The target is a cupin-superfamily mannose-6-phosphate isomerase from Actinomycetota.

Target sequence: MSTESSIELIEQDTLPGADFEGYLHGSTVSVMFERFDRDGVGPRLHRHPYTETFVLRSGRALFRVGDDEVVAVGGQILVAPAGTPHKFTVIGPEVYEALHVHANDRFVTEWLE

Starting nanobody, numbered sequentially along the chain: QLQLVETGGGLVKPGGSLRLSCVVSGFTISNFGMAWVRQAPGKELEWVSDINLRSGNTYYADSVKGRFTISTDNAKNTLYLQMSSLKPEDTAVYYCARAKLFIPDVYDYWGQGTQVTVSS

Backbone model:
């Protein structure tokens, strides 16, 4: 069952877009490593066919998830269920840093706006 | 640790040319989309051009199409904007920015900018 190595150690800056798609590395999840230092930054409304979990490390953002709106801050974890339209907008001046974990081995996005 | 440094701005007469450079350290530009965005005095940021380095496709704002050319030198980890037929309306601070690969029209790192002034 062994391949060339039992451990995958990856330098993030070698990845396309510095984001991790698990299918390329024997993993079942994908991660966007987000850092935004400008107020108002964020994606257009979209959804995924899988759950997305937002692990906030610092900063704050306004999240719309389905019909709910919440301001999330560093230290919090927010979940967008599969199929649920969502977006977020960064609220400065503190830098927004988060791991956006996609419950899929690659990014799949349906843009609604 | 990550840095984007723009150079090549300056004063030029209408009809003139300039080449802007953005030297990048801390990441490899061929793994990303890269863009030029400008801000004229008293105006909001205006997207100028970007290059999708995975596809090699280039894109331009209508206001600069046919006059500006975006390119890269991957060996030097450098993004360029060749500007020709410059107009007073092109006067702005020009920034290079790193695009999120999987999020359209979103940038996560920016340079400090270089001033371009087009004046008689």
């Amino acid at each position: 069952m062994s391949t060339e190595s039992s451990i995958e150690l990856i330098e993030q800056d070698t990845l396309p877009g510095a984001d991790f798609e698990g299918y390329l590395h024997g993993s079942t999840v994908s991660v966007m490593f987000e850092r935004f230092d400008r107020d108002g930054v964020g994606p257009r409304l979209h959804r995924h066919p899988y759950t997305e979990t937002f692990v906030l490390r610092s900063g704050r953002a306004l999240f719309r998830v389905g019909d709910d709106e919440v301001v999330a801050v560093g230290g919090q974890i927010l979940v967008a269920p599969a199929g649920t339209p969502h977006k977020f907008t960064v609220i400065g001046p503190e830098v927004y840093e988060a791991l956006h974990v996609h419950a899929n081995d690659r990014f799949v996005t349906e843009w609604l706006e | 640790q990550l840095q984007l440094v723009e150079t090549g701005g300056g004063l030029v007469k209408p009809g003139g040319s300039l080449r802007l450079s953005c030297v990048v350290s801390g990441f490899t530009i061929s793994n990303f989309g890269m863009a030029w965005v400008r801000q004229a005095p008293g105006k909001e940021l205006e997207w100028v051009s970007d290059i999708n380095l995975r596809s090699g496709n280039t894109y331009y704002a209508d206001s600069v199409k046919g006059r500006f050319t975006i390119s890269t030198d991957n060996a030097k980890n450098t993004l360029y904007l060749q500007m020709s037929s410059l107009k007073p309306e092109d006067t702005a601070v020009y920034y290079c920015a790193r695009a999120k690969l999987f999020i359209p029209d979103v940038y996560d790192y920016w340079g400090q900018g270089t001033q371009v002034t087009v004046s008689s």

All structures and binding changes here are computed predictions, not experimental observations.

How does a mutant with Pro104Tyr and Asp108Glu fare against the starting nanobody, where these CDR3 residues rest on the target's Trp111 and Phe36, respectively? It is predicted to fare far worse. No reliable binding pose emerges. Larger side chains may crowd the loop, but neither replacement can be blamed alone.

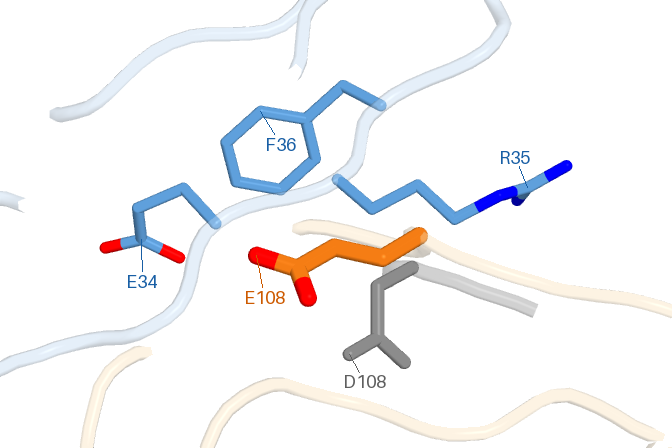
Asp108Glu overlaid on the parent's pose near target Glu34, Arg35 and Phe36, with the old side chain gray, the new one orange and the target blue. Each close-up shows one of several predicted models, with close polar atoms joined by dashes; the text goes by what most predictions agree on, which may be fewer bonds.

What is the verdict on Lys100Tyr, at a CDR3 lysine that forms salt bridges with target Asp19 and Glu34 and leans on Phe36? Unfavourable: predicted binding drops sharply. The mutant cannot be placed with confidence, probably because tyrosine has no positive charge to offer those acids.

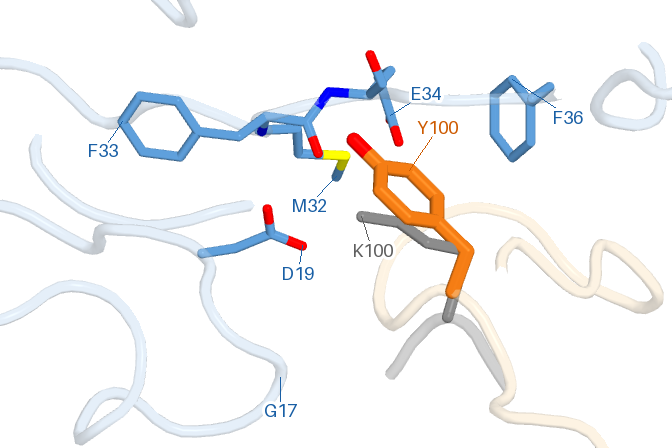
Lys100Tyr overlaid on the parent's pose near target Asp19, Glu34 and Phe36.

Does Tyr109Trp, at a CDR3 ring lying against target Arg35, strengthen or weaken the complex? It is predicted to do neither, so the parent stays. Tryptophan touches target Arg35, Phe36, Asp37 and Val95. The binder's Leu2 also reaches Arg35, and its Asp108 and Trp110 backbones hydrogen-bond to Asp37. More contacts need not make a better design.

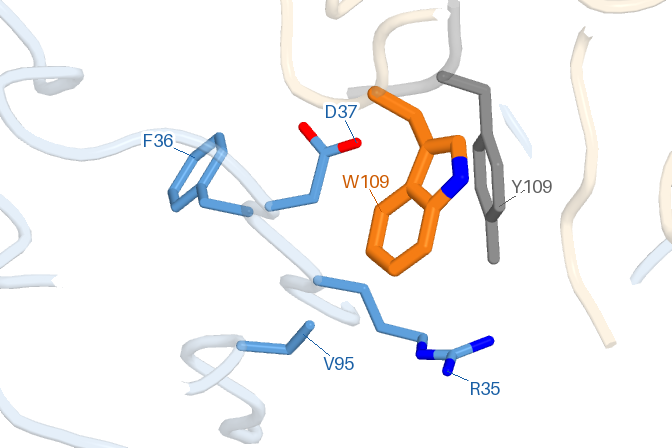
Tyr109Trp beside target Arg35, Phe36, Asp37 and Val95.

Would Lys100Trp outcompete the parent, whose lysine pairs with target Asp19 and Glu34? No, it is expected to lose badly. As with tyrosine, there is no trustworthy pose, suggesting that an aromatic ring cannot stand in for a slender, charged side chain here.

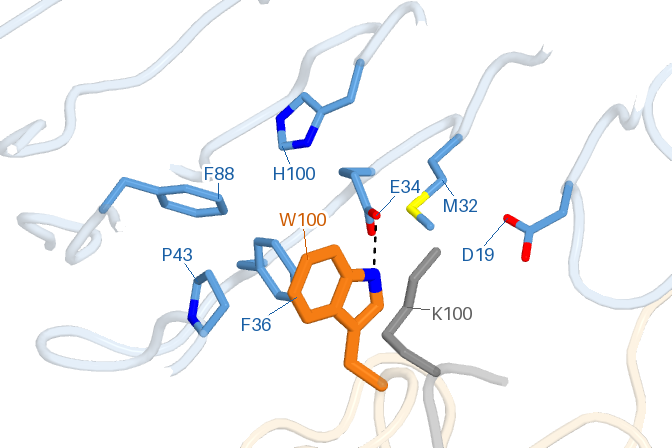
Lys100Trp among target residues including Asp19, Glu34, Phe36 and Phe88.

Which way would binding move with Phe102Leu, replacing a CDR3 ring that sits against target Asp19, Glu21, Met32 and Phe107? Steeply downward, according to the prediction. The mutant finds no convincing pose; perhaps leucine is too small to span this patch.

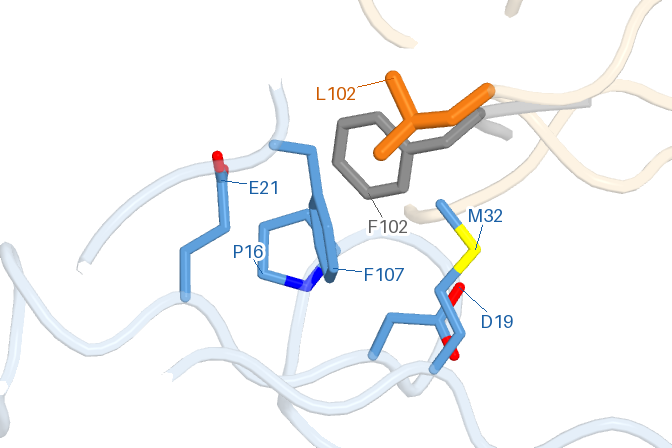
Phe102Leu near target Asp19, Glu21, Met32 and Phe107.

In CDR1, Asn31 hydrogen-bonds to the backbone of target Asp13, while its own backbone bonds to that of Gly17. The verdict on Asn31Tyr? Detrimental to predicted binding. The Gly17 bond survives, but the Asp13 bond disappears, likely because it depends on asparagine's short amide.

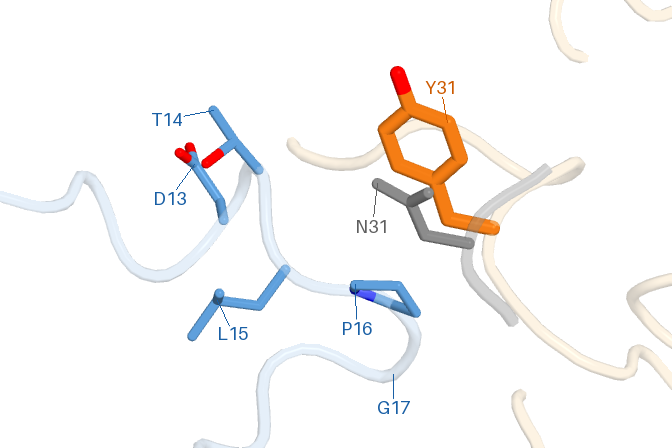
Asn31Tyr beside the target stretch from Asp13 to Gly17.

How does Tyr109Asn compare with the parent, whose tyrosine simply rests on target Arg35? It is predicted to fare better, and becomes the new parent. Asparagine hydrogen-bonds to Arg35's side chain and backbone and touches Asp37. The binder's Leu2, Asp108 and Trp110 gain the same contacts as with tryptophan, so the hydrogen bonds to Arg35 are the likelier source of the benefit.

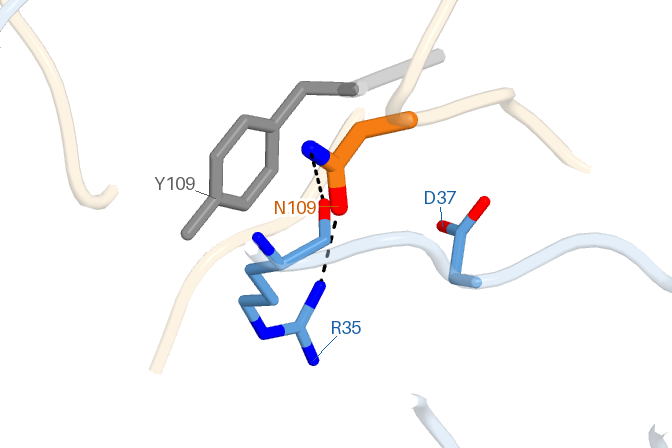
Tyr109Asn with target Arg35 and Asp37.

What verdict does Asn31Tyr earn on this new parent, where Asn31 still bonds to target Asp13 and Gly17? Unfavourable: modelled binding falls a long way. Tyrosine keeps the Gly17 backbone bond and now lies against Asp13 and Thr14, but that packing apparently cannot repay the lost hydrogen bond to Asp13.

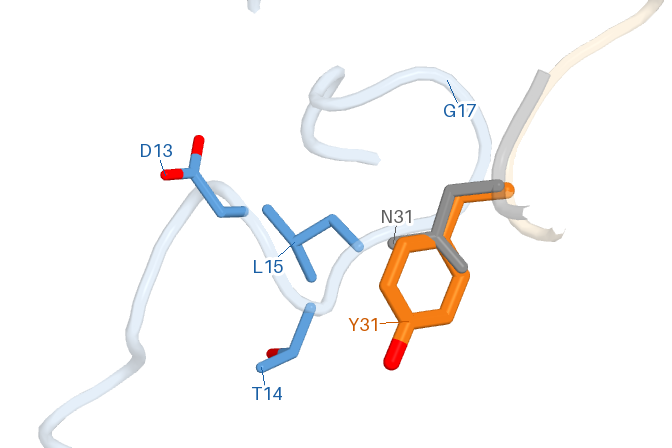
Asn31Tyr near target Asp13, Thr14, Leu15 and Gly17.

Do Phe27Leu and Thr28Ser, at CDR1 positions with no lasting target contact, together strengthen or weaken the complex? They are predicted to weaken it greatly, leaving no dependable pose. Direct contacts do not explain this, though one or both original residues may support the loop's shape.

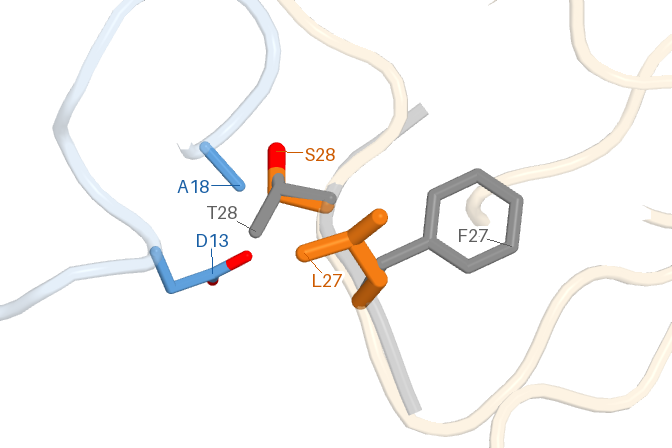
Phe27Leu and Thr28Ser overlaid on the parent's pose, with target Asp13 and Ala18.

Would Ile103Met outcompete the parent, whose CDR3 isoleucine nestles against target Met32 and Pro43? Yes, the prediction suggests it would, and it is carried forward. Methionine contacts Pro43 and Phe88, while the binder's Val106 also gains Pro43. A longer, unbranched side chain probably reaches further into this hydrophobic pocket.

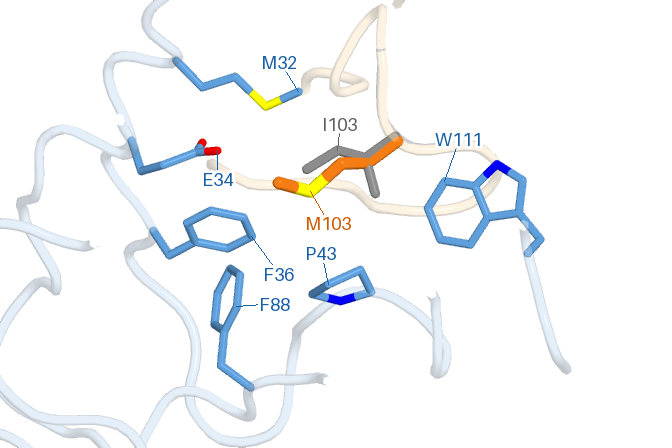
Ile103Met among target residues including Met32, Phe36, Pro43 and Phe88.

If the parent acquires Leu53Tyr, at a CDR2 position with no consistent target contact, where does binding go? Probably nowhere: the prediction is about level, and the replacement is not kept. Tyrosine only grazes target Pro16, and the binder's Phe102 regains Met32. Position 53 seems too peripheral for the ring to matter.

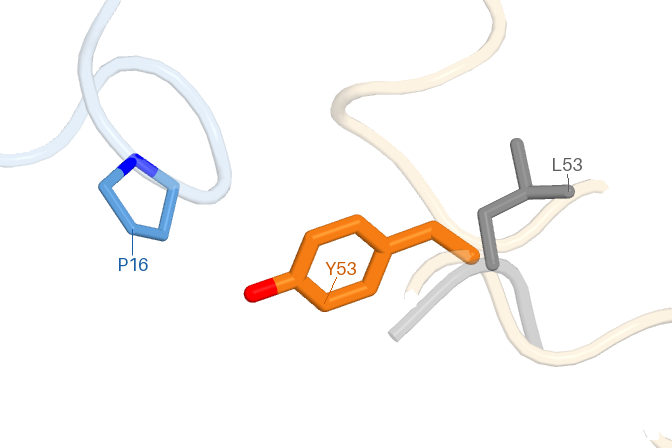
Leu53Tyr near target Pro16.

In CDR3, Tyr107 brushes target Phe36 and Val41, while Asp108 rests on Phe36 and shares a backbone hydrogen bond with Asp37. The verdict on Tyr107Trp with Asp108Ser? Detrimental, as modelled. Serine keeps the aspartate's contacts, and tryptophan skims only Val41. The binder's Phe102 picks up Met32, and its Asn109 trades a hydrogen bond to Arg35 for one to Asp37. That trade may be costly, but the replacements' effects cannot be separated.

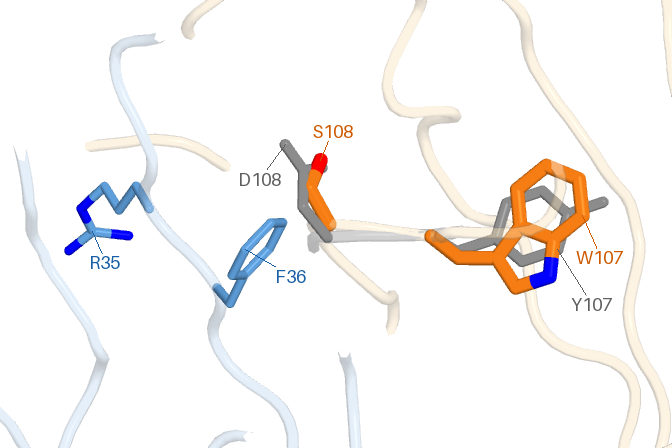
Tyr107Trp and Asp108Ser with target Arg35 and Phe36.

Does Val106Ala, at a CDR3 valine touching target Phe36, Gly42 and Pro43, strengthen or weaken the complex? It weakens the modelled complex severely. Alanine keeps those neighbours, but the binder loses its Leu2 contact with Arg35, its Asn31 bond to Asp13 and its Asp108 bond to Asp37. Meanwhile its Asn31 meets Pro16 and its Lys100 bonds to the Phe33 backbone. Valine's bulk may help seat the whole nanobody.

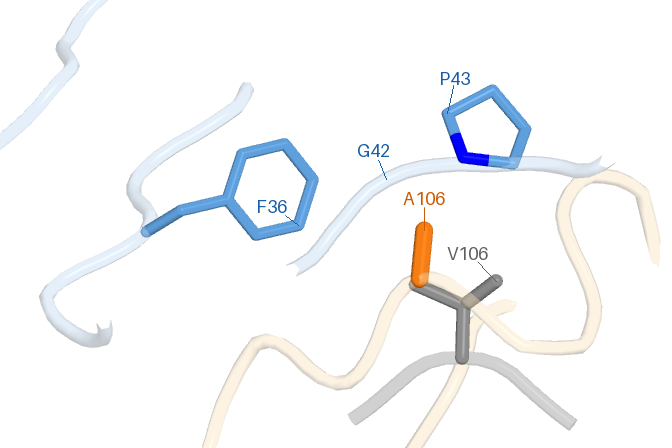
Val106Ala against target Phe36, Gly42 and Pro43.

Arg54 in CDR2 lies on target Pro16, and Phe102 in CDR3 on target Asp19, Glu21 and Phe107. What is the verdict on Arg54Gly with Phe102Arg? Favourable: predicted binding rises, and both enter the parent. Gly54 makes no stable contact, whereas Arg102 forms salt bridges with Asp19 and Glu21 and lies along Met32 and Phe107. The binder's Met103 gains Phe36 as its Val106 loses Pro43. Arginine plausibly supplies the reach leucine lacked, plus a matching charge, though Gly54 may contribute too.

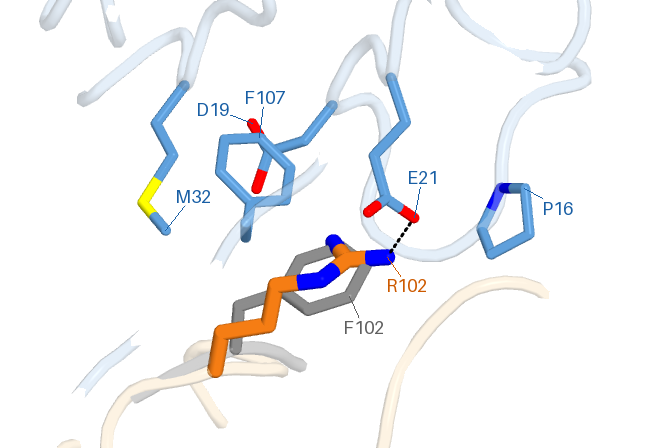
Phe102Arg near target Asp19, Glu21, Met32 and Phe107.

How does Arg102Phe with Asn109Tyr fare against the parent, where Arg102 pairs with target Asp19 and Glu21 and Asn109 bonds to Arg35? It is predicted to fare far worse. The rings still touch those residues, but without the salt bridges and hydrogen bonds. Among other shifts, the binder's Asp108 loses its bond to Asp37. This supports the polar pair jointly, without isolating either.

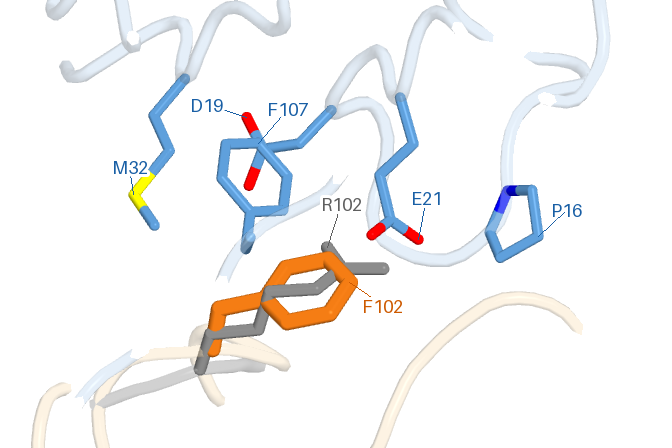
Arg102Phe near target Asp19, Glu21, Met32 and Phe107.

Would Asp105Glu outcompete the parent, whose CDR3 aspartate forms a salt bridge with target Arg44? No, it is expected to lose by a wide margin. Glutamate keeps that bridge, but the binder's Arg102 loses its pairing with target Asp19. The extra length may push the loop out of register.

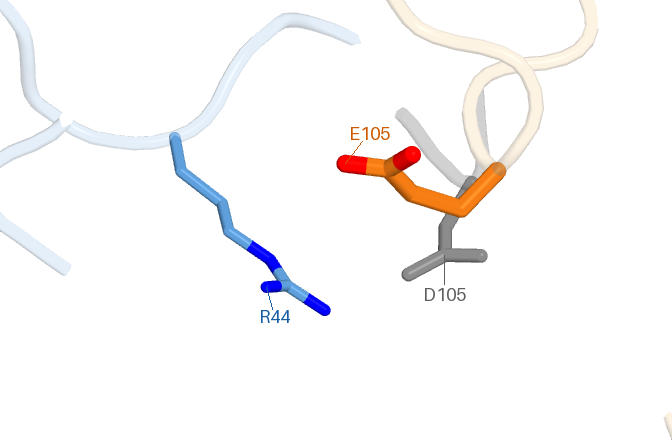
Asp105Glu with target Arg44.

Which way would binding move with Tyr107Phe, at a binder tyrosine that only brushes target Val41? It is predicted to stay about flat, so the parent is retained. Phenylalanine makes the same glancing contact, and the binder's Leu53 now touches target Pro16. The hydroxyl appears dispensable.

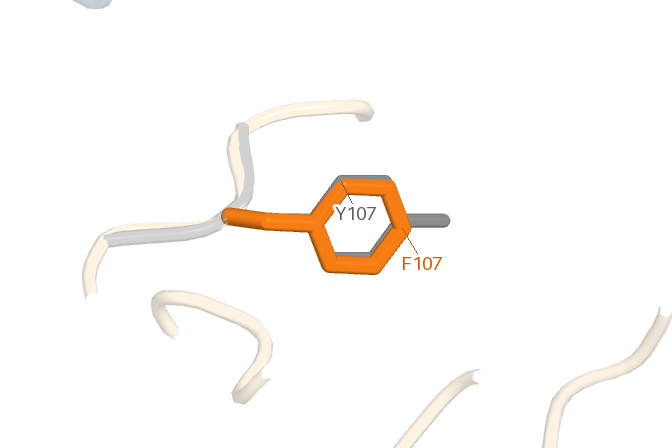
Tyr107Phe, with no target residue close enough to be drawn.

The best design carries Arg54Gly, Phe102Arg, Ile103Met and Tyr109Asn. It is predicted to bind far better than the starting nanobody, through a confidently modelled interface.

Final sequence: QLQLVETGGGLVKPGGSLRLSCVVSGFTISNFGMAWVRQAPGKELEWVSDINLGSGNTYYADSVKGRFTISTDNAKNTLYLQMSSLKPEDTAVYYCARAKLRMPDVYDNWGQGTQVTVSS

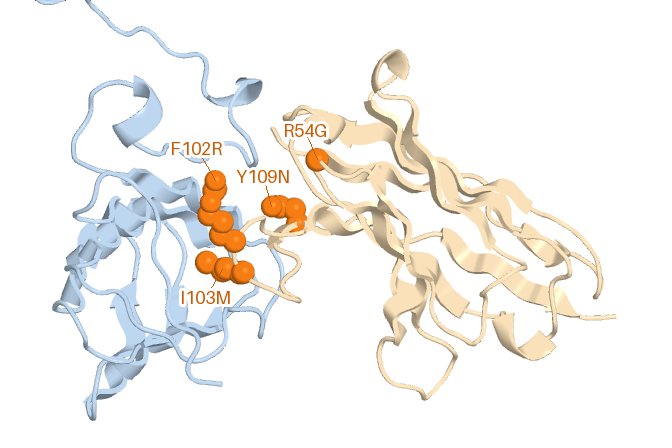
The final complex, with the target pale blue, the binder pale orange and the side chains that differ from the start as orange spheres.

Against this target, the predictions favor a binder whose CDR3 combines matched charges with snug hydrophobic packing. Long, positive side chains suit the acidic patch: Lys100 for target Asp19 and Glu34, and Arg102, introduced alongside Gly54, for Asp19 and Glu21. A short acid, Asp105, suits target Arg44. Flexible Met103 fits among target Phe36, Pro43 and Phe88, with Val106 supplying bulk nearby. Small amides are favored at the edges, where Asn31 hydrogen-bonds to target Asp13 and Asn109 to Arg35.

The predictions disfavor aromatics at binder position 100, tyrosine at 31, leucine at 102, glutamate at 105 and alanine at 106. They also argue against the paired replacements tried at 27 and 28, 104 and 108, and 107 and 108. Bigger aromatic side chains at 53 or 109 bring no predicted gain, so matching a neighbour's charge, shape or hydrogen bonding looks more useful than simply touching more of the target.